The target is a DsbA oxidoreductase from Streptomyces, or possibly one domain of it. The site is a largely helical surface where nonpolar side chains lie beside acidic ones, and the binder is a 115-residue nanobody, numbered sequentially along its chain. All structures and binding effects described here are inferred by computation rather than observed.

Target sequence: MSDPSPARAQVPVLDVWCELQCPDCRTALDDLRALRARYGDRLELRLRHFPLEKHKHAFAAAQAAEEAAAQGKLWPYVEAVLGRVADLDREGESLLVSVAGELGLDAEEFDTALIDGRHILIVDADQAEGKAIGVTGTPTYVVGGERLDGGKSQEGLRERVEQIVDRLLAEQG

Starting nanobody: QVQLVESGGGLVQAGGSLRLSCAASGFTISDHGMAWYRQAPGKEREWVAAIMSDGSRTKYADSVKGRFTISRDNAKNTVYLQMNSLKPEDTAVYYCYVGVRGEYWGQGTQVTVSA

Folding the sequences together gives this model.
Amino acid sequence: MSDPSPARAQVPVLDVWCELQCPDCRTALDDLRALRARYGDRLELRLRHFPLEKHKHAFAAAQAAEEAAAQGKLWPYVEAVLGRVADLDREGESLLVSVAGELGLDAEEFDTALIDGRHILIVDADQAEGKAIGVTGTPTYVVGGERLDGGKSQEGLRERVEQIVDRLLAEQG
Amino acid sequence: QVQLVESGGGLVQAGGSLRLSCAASGFTISDHGMAWYRQAPGKEREWVAAIMSDGSRTKYADSVKGRFTISRDNAKNTVYLQMNSLKPEDTAVYYCYVGVRGEYWGQGTQVTVSA
Repeated sequence: MSDPSPARAQVPVLDVWCELQCPDCRTALDDLRALRARYGDRLELRLRHFPLEKHKHAFAAAQAAEEAAAQGKLWPYVEAVLGRVADLDREGESLLVSVAGELGLDAEEFDTALIDGRHILIVDADQAEGKAIGVTGTPTYVVGGERLDGGKSQEGLRERVEQIVDRLLAEQG
Repeated sequence: QVQLVESGGGLVQAGGSLRLSCAASGFTISDHGMAWYRQAPGKEREWVAAIMSDGSRTKYADSVKGRFTISRDNAKNTVYLQMNSLKPEDTAVYYCYVGVRGEYWGQGTQVTVSA
């Protein structure tokens, strides 16, 4: 008789070390969508902030992503901002608030969240952890204890993630 | 276990200075960002300053920029808030904060600025 093991509290987590001014993270969206479609609720995609110093709006964009998460629309927000990297470079924080408004988020609260410091330490903690585990570029995936660097080439990365996730799901059964 | 203990608060006249200390135990501050918050009577807690995990990048709320300086001493496992040109509006309980294995707050230290 099978135990309801699939109802256990934990599912595999794919940490995606990313920042919202990174063109490679924009490219990675296709793979992330495919993974979400394949696994649904059996895989948690978790954004981990790694703002690159060369991208002057990356830190603010990470704070904005945290606010979008607090308002329940993390991934739609991330995808919208990554789709407009050139506008982000030119417009900065005004784009971040504009995108929030386009998604129906509370734009006044969003504007406040970018200046009242509420997300600074979360973003800093992600960046520090990424450095400690060897993240040097974005995107970088971590799943099942394995770090997969996608900053220069994303060839085969989704397949490797799938292999790891399938193994983890089978081991829980 | 993580503990944060603030000290250095007190009563000071407008225009004066105070230096707050936040002594940390149960973890090493050198790898973590730390922040100061404050809460005035009848108001929500508000962010004041942050020092990033690299120990050099700092950020400040507009209301204190130019007057307050956050710093840390890794050897003493302590974070500081130097408060200059104090105003009555700075009157609040000041809290130290870190997000190591959850959110940790100190007990707070009272700062009262009289006219």

At the outset, the nanobody's Trp47, Met52, Lys59 and Tyr97 cover a patch that includes target Phe59, Ile120 and Leu121. Its Ser53 and Gly33 backbone hydrogen-bond to target Asp124, and its Arg57 forms a salt bridge there. Each round is compared with the reference, the best design so far, and substitutions are always in the nanobody.

Given lysine in place of Ala50, the first variant is expected to fall far short of the reference in binding. The alanine, in CDR2, only grazes target Ile120 and Leu121, and the variant yields no reliable model of the complex. A long, charged side chain is probably hard to bury beside these nonpolar residues.

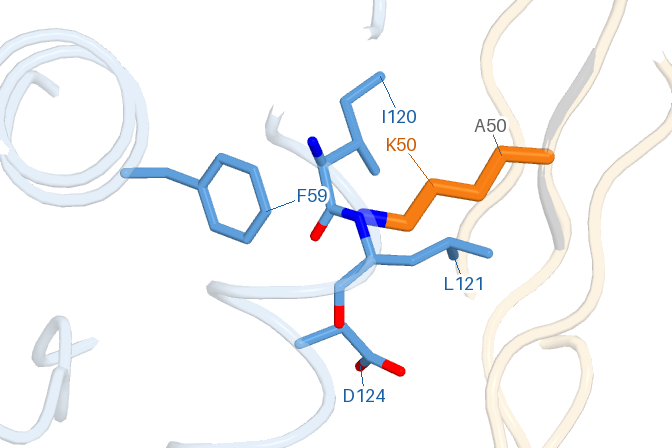
Lysine in place of Ala50, overlaid on the reference pose near target Ile120 and Leu121, with the old side chain gray, the new one orange and target residues blue. Here and below, any dashes link polar atoms that lie close in one sampled model; the description keeps to bonds found in a majority of the models.

Carrying isoleucine in place of Met52, the nanobody is predicted to be a much weaker binder. The methionine lies against target Phe59, Ile120 and Asp124, whereas isoleucine leaves the binding mode uncertain. Both are hydrophobic, so shape may matter: isoleucine is shorter and branches near the backbone.

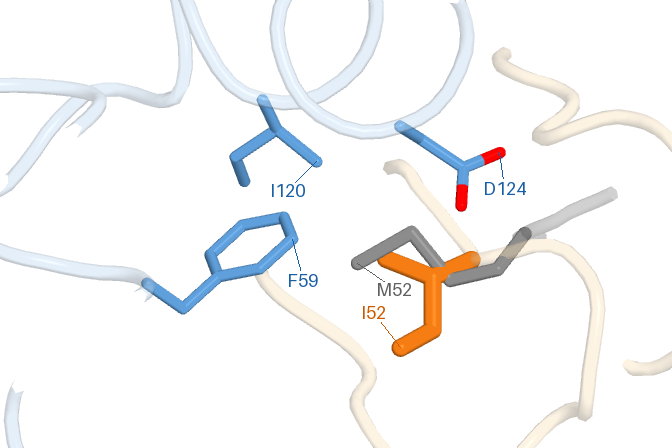
Isoleucine in place of Met52, with target Phe59, Ile120 and Asp124.

Should the nanobody carry methionine in place of Asp31 and leucine in place of Ala35, its predicted affinity rises. Position 31 in CDR1 makes no lasting contact with either side chain. At position 35, alanine merely brushes target Leu121, while leucine rests against both Ile120 and Leu121. The nanobody's Ala50 also settles onto Ile120 as its Lys59 leaves that residue. Better hydrophobic filling is a plausible cause, although the substitutions are not separated. Both pass into the new reference.

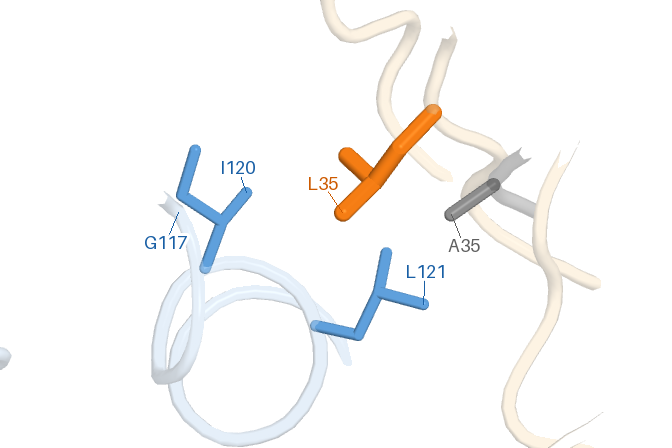
Leucine in place of Ala35, with target Gly117, Ile120 and Leu121.

For lysine in place of Ser53 together with tryptophan in place of Lys59, the model indicates severely impaired binding. In the reference, the serine hydrogen-bonds to target Asp124 through backbone and side chain, and Lys59 leans on target Phe59. The variant has no dependable placement, and either enlargement could be responsible.

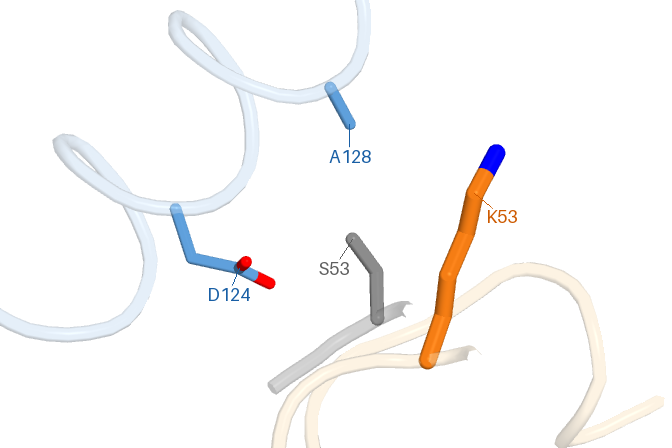
Lysine in place of Ser53, overlaid on the reference pose near target Asp124 and Ala128.

Introduced alone, leucine in place of Ser53 is a large predicted setback. Leucine has no hydroxyl to offer target Asp124, and no credible complex emerges. Setting nonpolar bulk beside a carboxylate while removing its partner is likely to be costly.

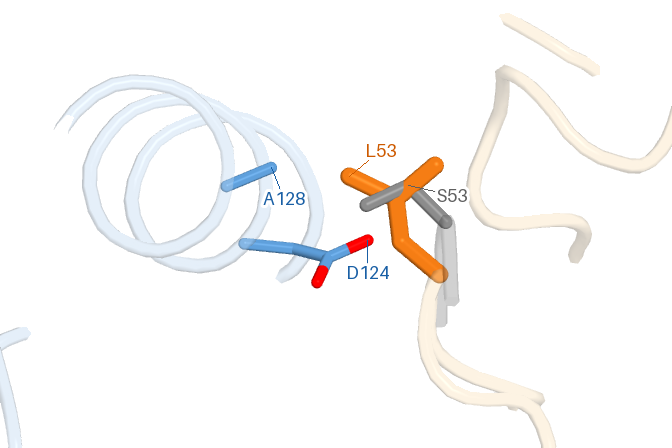
Leucine in place of Ser53, with target Asp124 and Ala128.

Given alanine in place of Leu35 and phenylalanine in place of Met52, the variant is expected to bind less well than the reference. Phenylalanine keeps the methionine's contacts with target Phe59, Ile120 and Asp124. Alanine gives up Ile120 and scarcely reaches Leu121, though the nanobody's Lys59 returns to Ile120. The result is consistent with a useful Leu35, but the ring may share the blame.

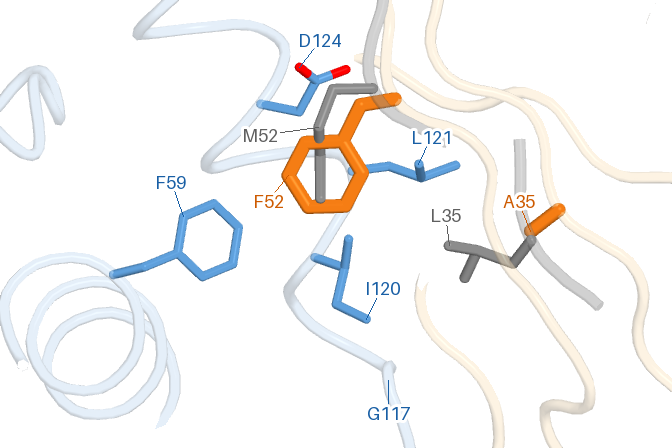
Alanine in place of Leu35 and phenylalanine in place of Met52, with target Phe59, Ile120, Leu121 and Asp124.

Carrying glutamate in place of Met34 and histidine in place of Ser53, the nanobody is modelled as a far weaker binder. Position 34 only skims target Leu121, before and after. Histidine keeps the hydrogen bonds to Asp124 and presses against it and Ala128, but the nanobody shifts, and its Arg57 loses a hydrogen bond to target Gln127. The larger ring may displace the loop, or glutamate may disturb a position that usually faces the nanobody's core.

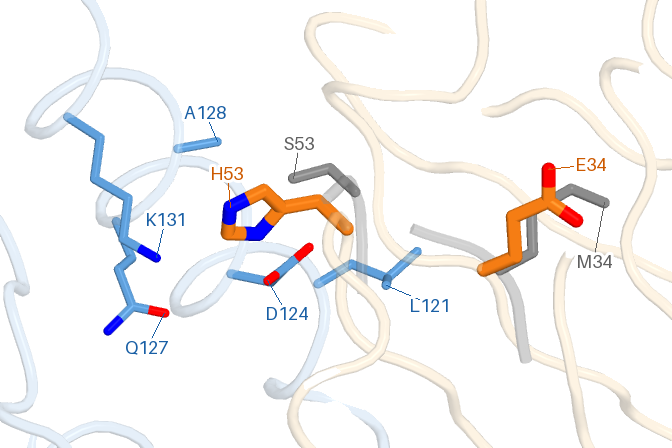
Glutamate in place of Met34 and histidine in place of Ser53, with target Leu121, Asp124, Gln127 and Ala128.

Should the nanobody carry tyrosine in place of Leu35, its computed affinity falls sharply. The leucine's fit against target Ile120 and Leu121 gives way to an unresolved binding mode. The space apparently holds more than alanine but less than a phenol ring.

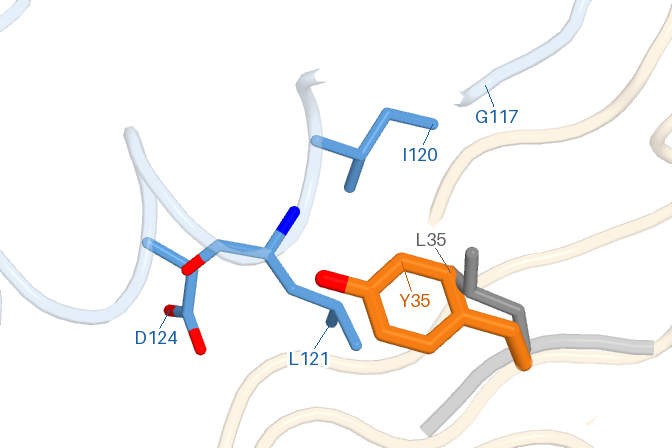
Tyrosine in place of Leu35, overlaid on the reference pose near target Ile120 and Leu121.

For glycine in place of Arg57 with arginine in place of Tyr97, the prediction is greatly impaired binding. The pair removes the side chain that engages target Asp124 and Gln127 and puts a charge where the CDR3 tyrosine meets target Leu121. Either could explain why no convincing complex forms in the model.

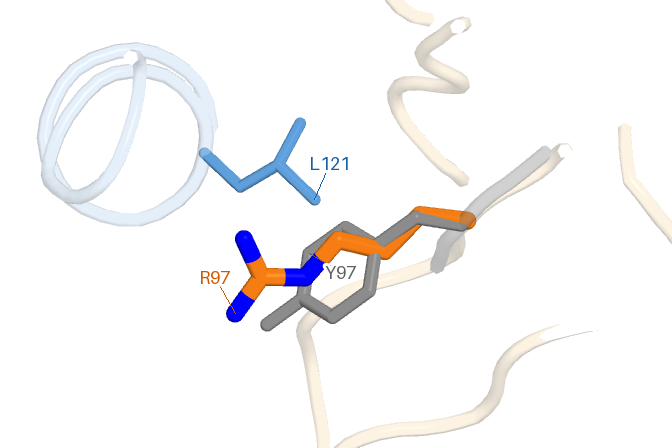
Arginine in place of Tyr97, overlaid on the reference pose near target Leu121.

Introduced together, tryptophan in place of Gly33 and lysine in place of Arg57 are a major setback for predicted binding. The glycine sits just at the edge of contact with target Leu121 and Asp124, and the variant cannot be placed reliably. Lysine preserves the arginine's charge, so crowding by tryptophan is the likelier cause, though this round cannot establish it.

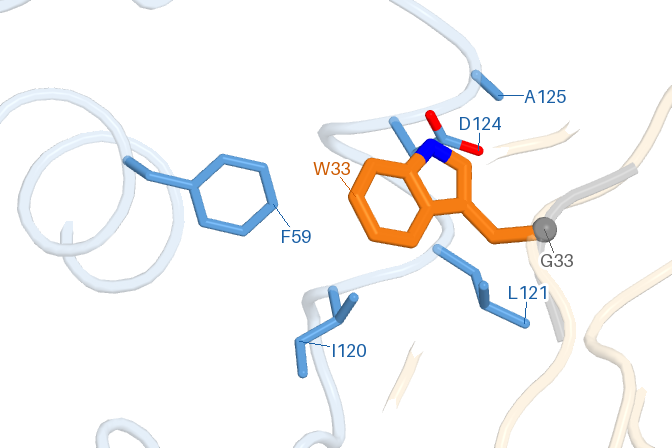
Tryptophan in place of Gly33, overlaid on the reference pose near target Leu121 and Asp124.

Given glutamate in place of Met52 and methionine in place of Tyr97, the variant is expected to fall well below the reference. The original residues touch target Phe59, Ile120, Asp124 and Leu121 between them, and the variant has no well-defined position. Glutamate would bring negative charge to a nonpolar patch beside Asp124, a plausible penalty, but the effect of Met97 is unknown.

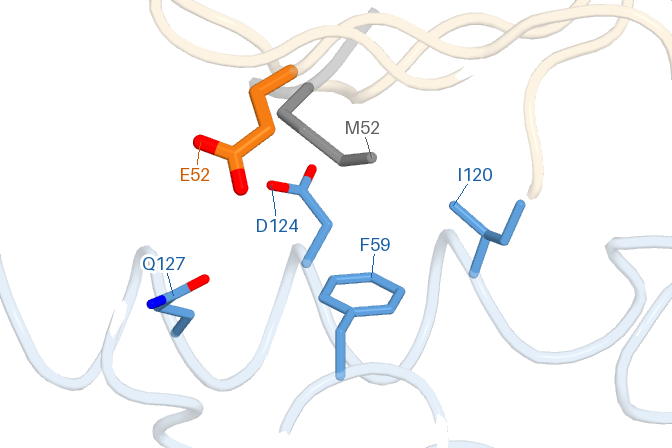
Glutamate in place of Met52, overlaid on the reference pose near target Phe59, Ile120 and Asp124.

Carrying leucine in place of Tyr97, the nanobody is predicted to be a stronger binder. The tyrosine lies against target Leu121, whereas leucine makes no persistent target contact. Instead, the nanobody's Val100 now nestles against Leu121 and Ile122. The benefit seems indirect, with the smaller side chain letting CDR3 settle differently. This variant becomes the reference.

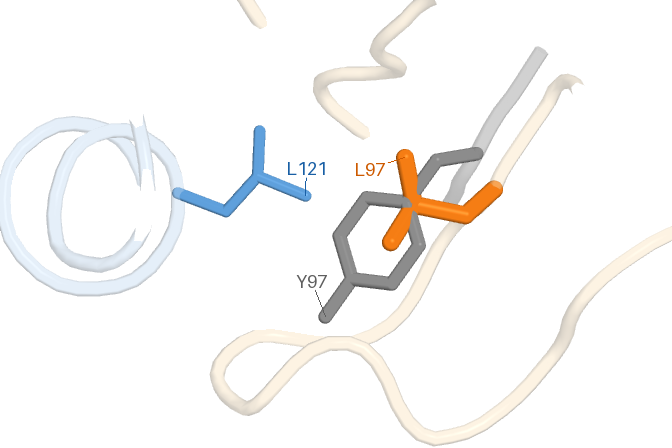
Leucine in place of Tyr97, with target Leu121.

Should the nanobody carry aspartate in place of Ser53, its modelled affinity drops steeply. The serine's hydrogen bonds to target Asp124 give way to no trustworthy arrangement. Aspartate is small and polar, but it would face another carboxylate, and repulsion is the likely result.

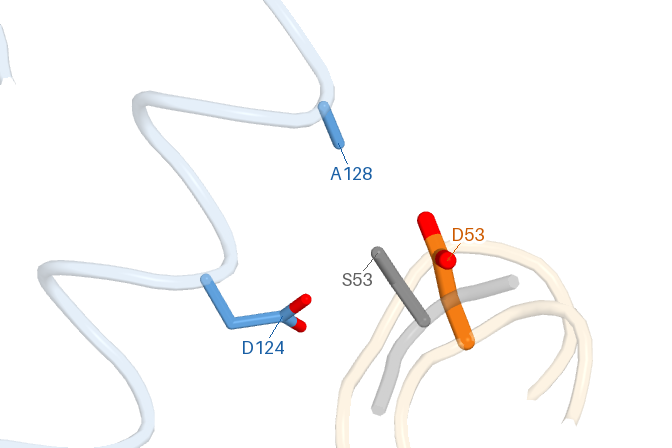
Aspartate in place of Ser53, overlaid on the reference pose near target Asp124 and Ala128.

For serine in place of Met52, the calculation gives badly impaired binding. No settled complex is found. Serine is presumably too short and polar to cover target Phe59 and Ile120 as methionine does.

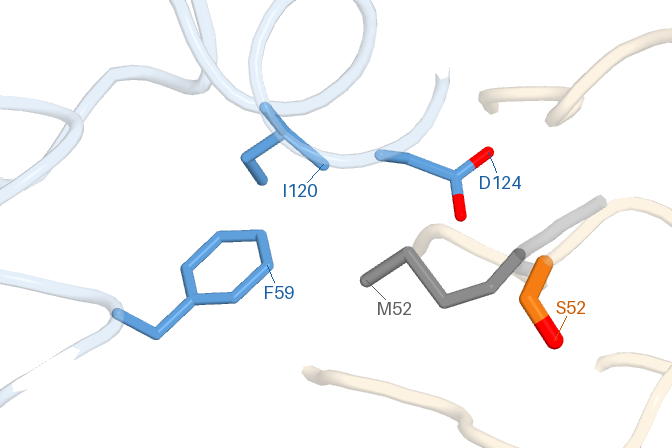
Serine in place of Met52, overlaid on the reference pose near target Phe59, Ile120 and Asp124.

Introduced by itself, lysine in place of Arg57 is a roughly neutral change for predicted binding. Arginine pairs with target Asp124 and hydrogen-bonds to Gln127, but lies near the like charge of Lys131. Lysine instead lies against target Glu53 and forms a salt bridge with it, apparently a fair exchange. This tolerance adds to the suspicion on Trp33 in the earlier pair. The reference keeps arginine.

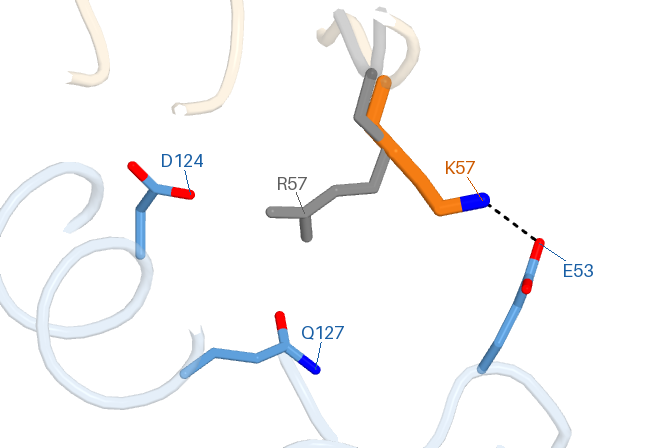
Lysine in place of Arg57, with target Glu53, Asp124 and Gln127.

Given alanine in place of Ser53 and leucine in place of Val100, the variant is expected to bind far less well. Alanine removes the hydroxyl directed at target Asp124, while leucine enlarges the side chain against Leu121 and Ile122. The binding mode becomes uncertain, and the two effects cannot be separated.

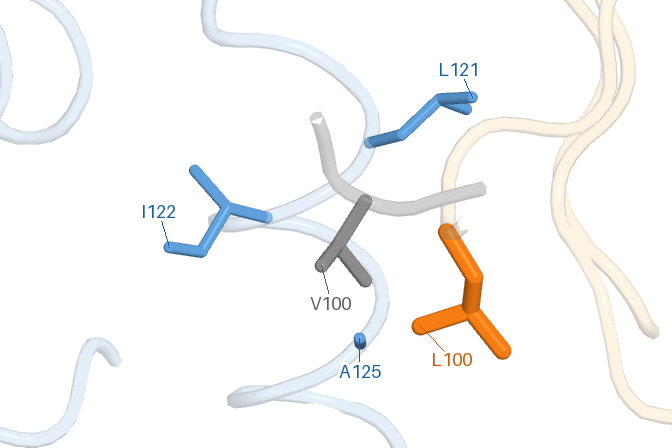
Leucine in place of Val100, overlaid on the reference pose near target Leu121 and Ile122.

Carrying glycine in place of Val100, the nanobody is computed to be a much weaker binder. Unlike valine, glycine hardly reaches target Leu121 and Ile122. Contacts appear elsewhere, from the nanobody's Tyr37 to the backbone of target Gly117, from Arg57 to target Glu53, and from Leu97 to target Leu121. They apparently cannot make up for the lost nonpolar cover, and glycine may also loosen the loop.

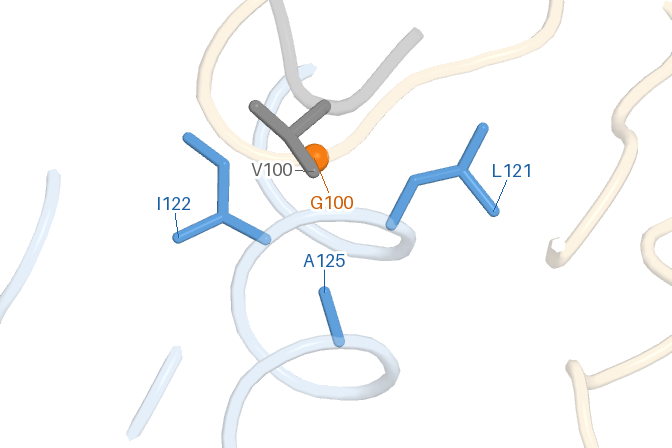
Glycine in place of Val100, with target Leu121, Ile122 and Ala125.

Should the nanobody carry tyrosine in place of Met52, its predicted affinity falls a long way. Tyrosine still meets target Phe59, Ile120 and Asp124, but the surroundings change. The nanobody's Arg57 takes over from its Lys59 against target Phe59, and although Leu97 reaches target Leu121, Val100 loses both Leu121 and Ile122. The rigid ring may keep its own contacts at the expense of the wider fit.

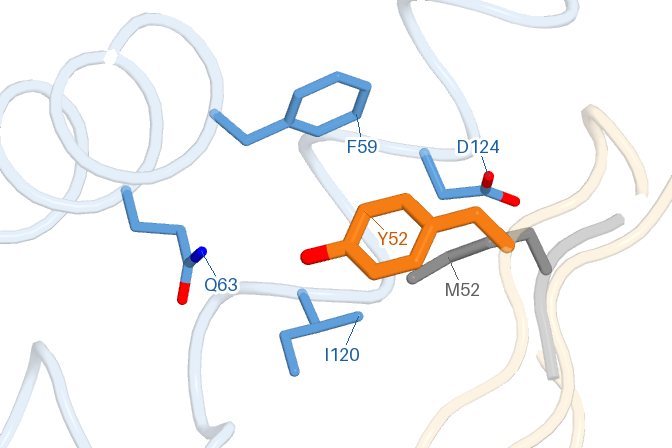
Tyrosine in place of Met52, with target Phe59, Gln63, Ile120 and Asp124.

The best design overall carries methionine in place of Asp31, leucine in place of Ala35 and leucine in place of Tyr97. It is predicted to bind far better than the starting nanobody, through a confidently modelled interface.

Final nanobody: QVQLVESGGGLVQAGGSLRLSCAASGFTISMHGMLWYRQAPGKEREWVAAIMSDGSRTKYADSVKGRFTISRDNAKNTVYLQMNSLKPEDTAVYYCLVGVRGEYWGQGTQVTVSA

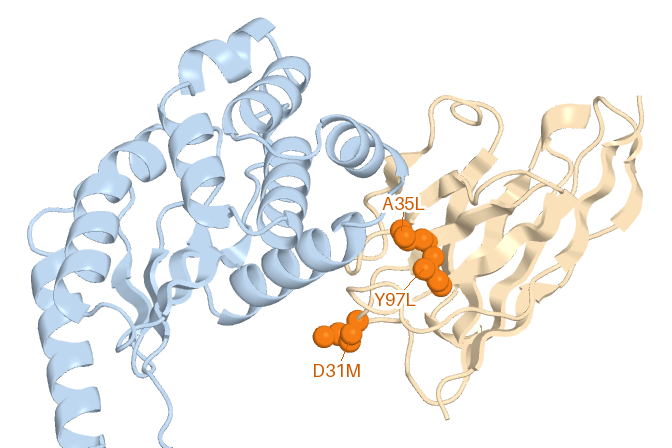
The final complex, with the target pale blue, the nanobody pale orange and the side chains that differ from the start as orange spheres.

For this target, the predictions favor closely fitted nonpolar side chains over its Phe59, Ile120, Leu121 and Ile122. In the nanobody, that means leucine at 35, a small alanine at 50, flexible methionine at 52 and valine at 100, with leucine at 97 apparently making room for the valine. Framework Trp47 and Tyr37, both left unvaried, complete the interface around target Asp116. Target Asp124 is best met by a small hydrogen-bond donor, serine at 53, while position 57 accepts either arginine or lysine. The predictions disfavor charge against the nonpolar patch, an acid facing Asp124, bulk at 53 and probably at 33, tyrosine at 35 or 52, and shortening the side chains at 52 or 100.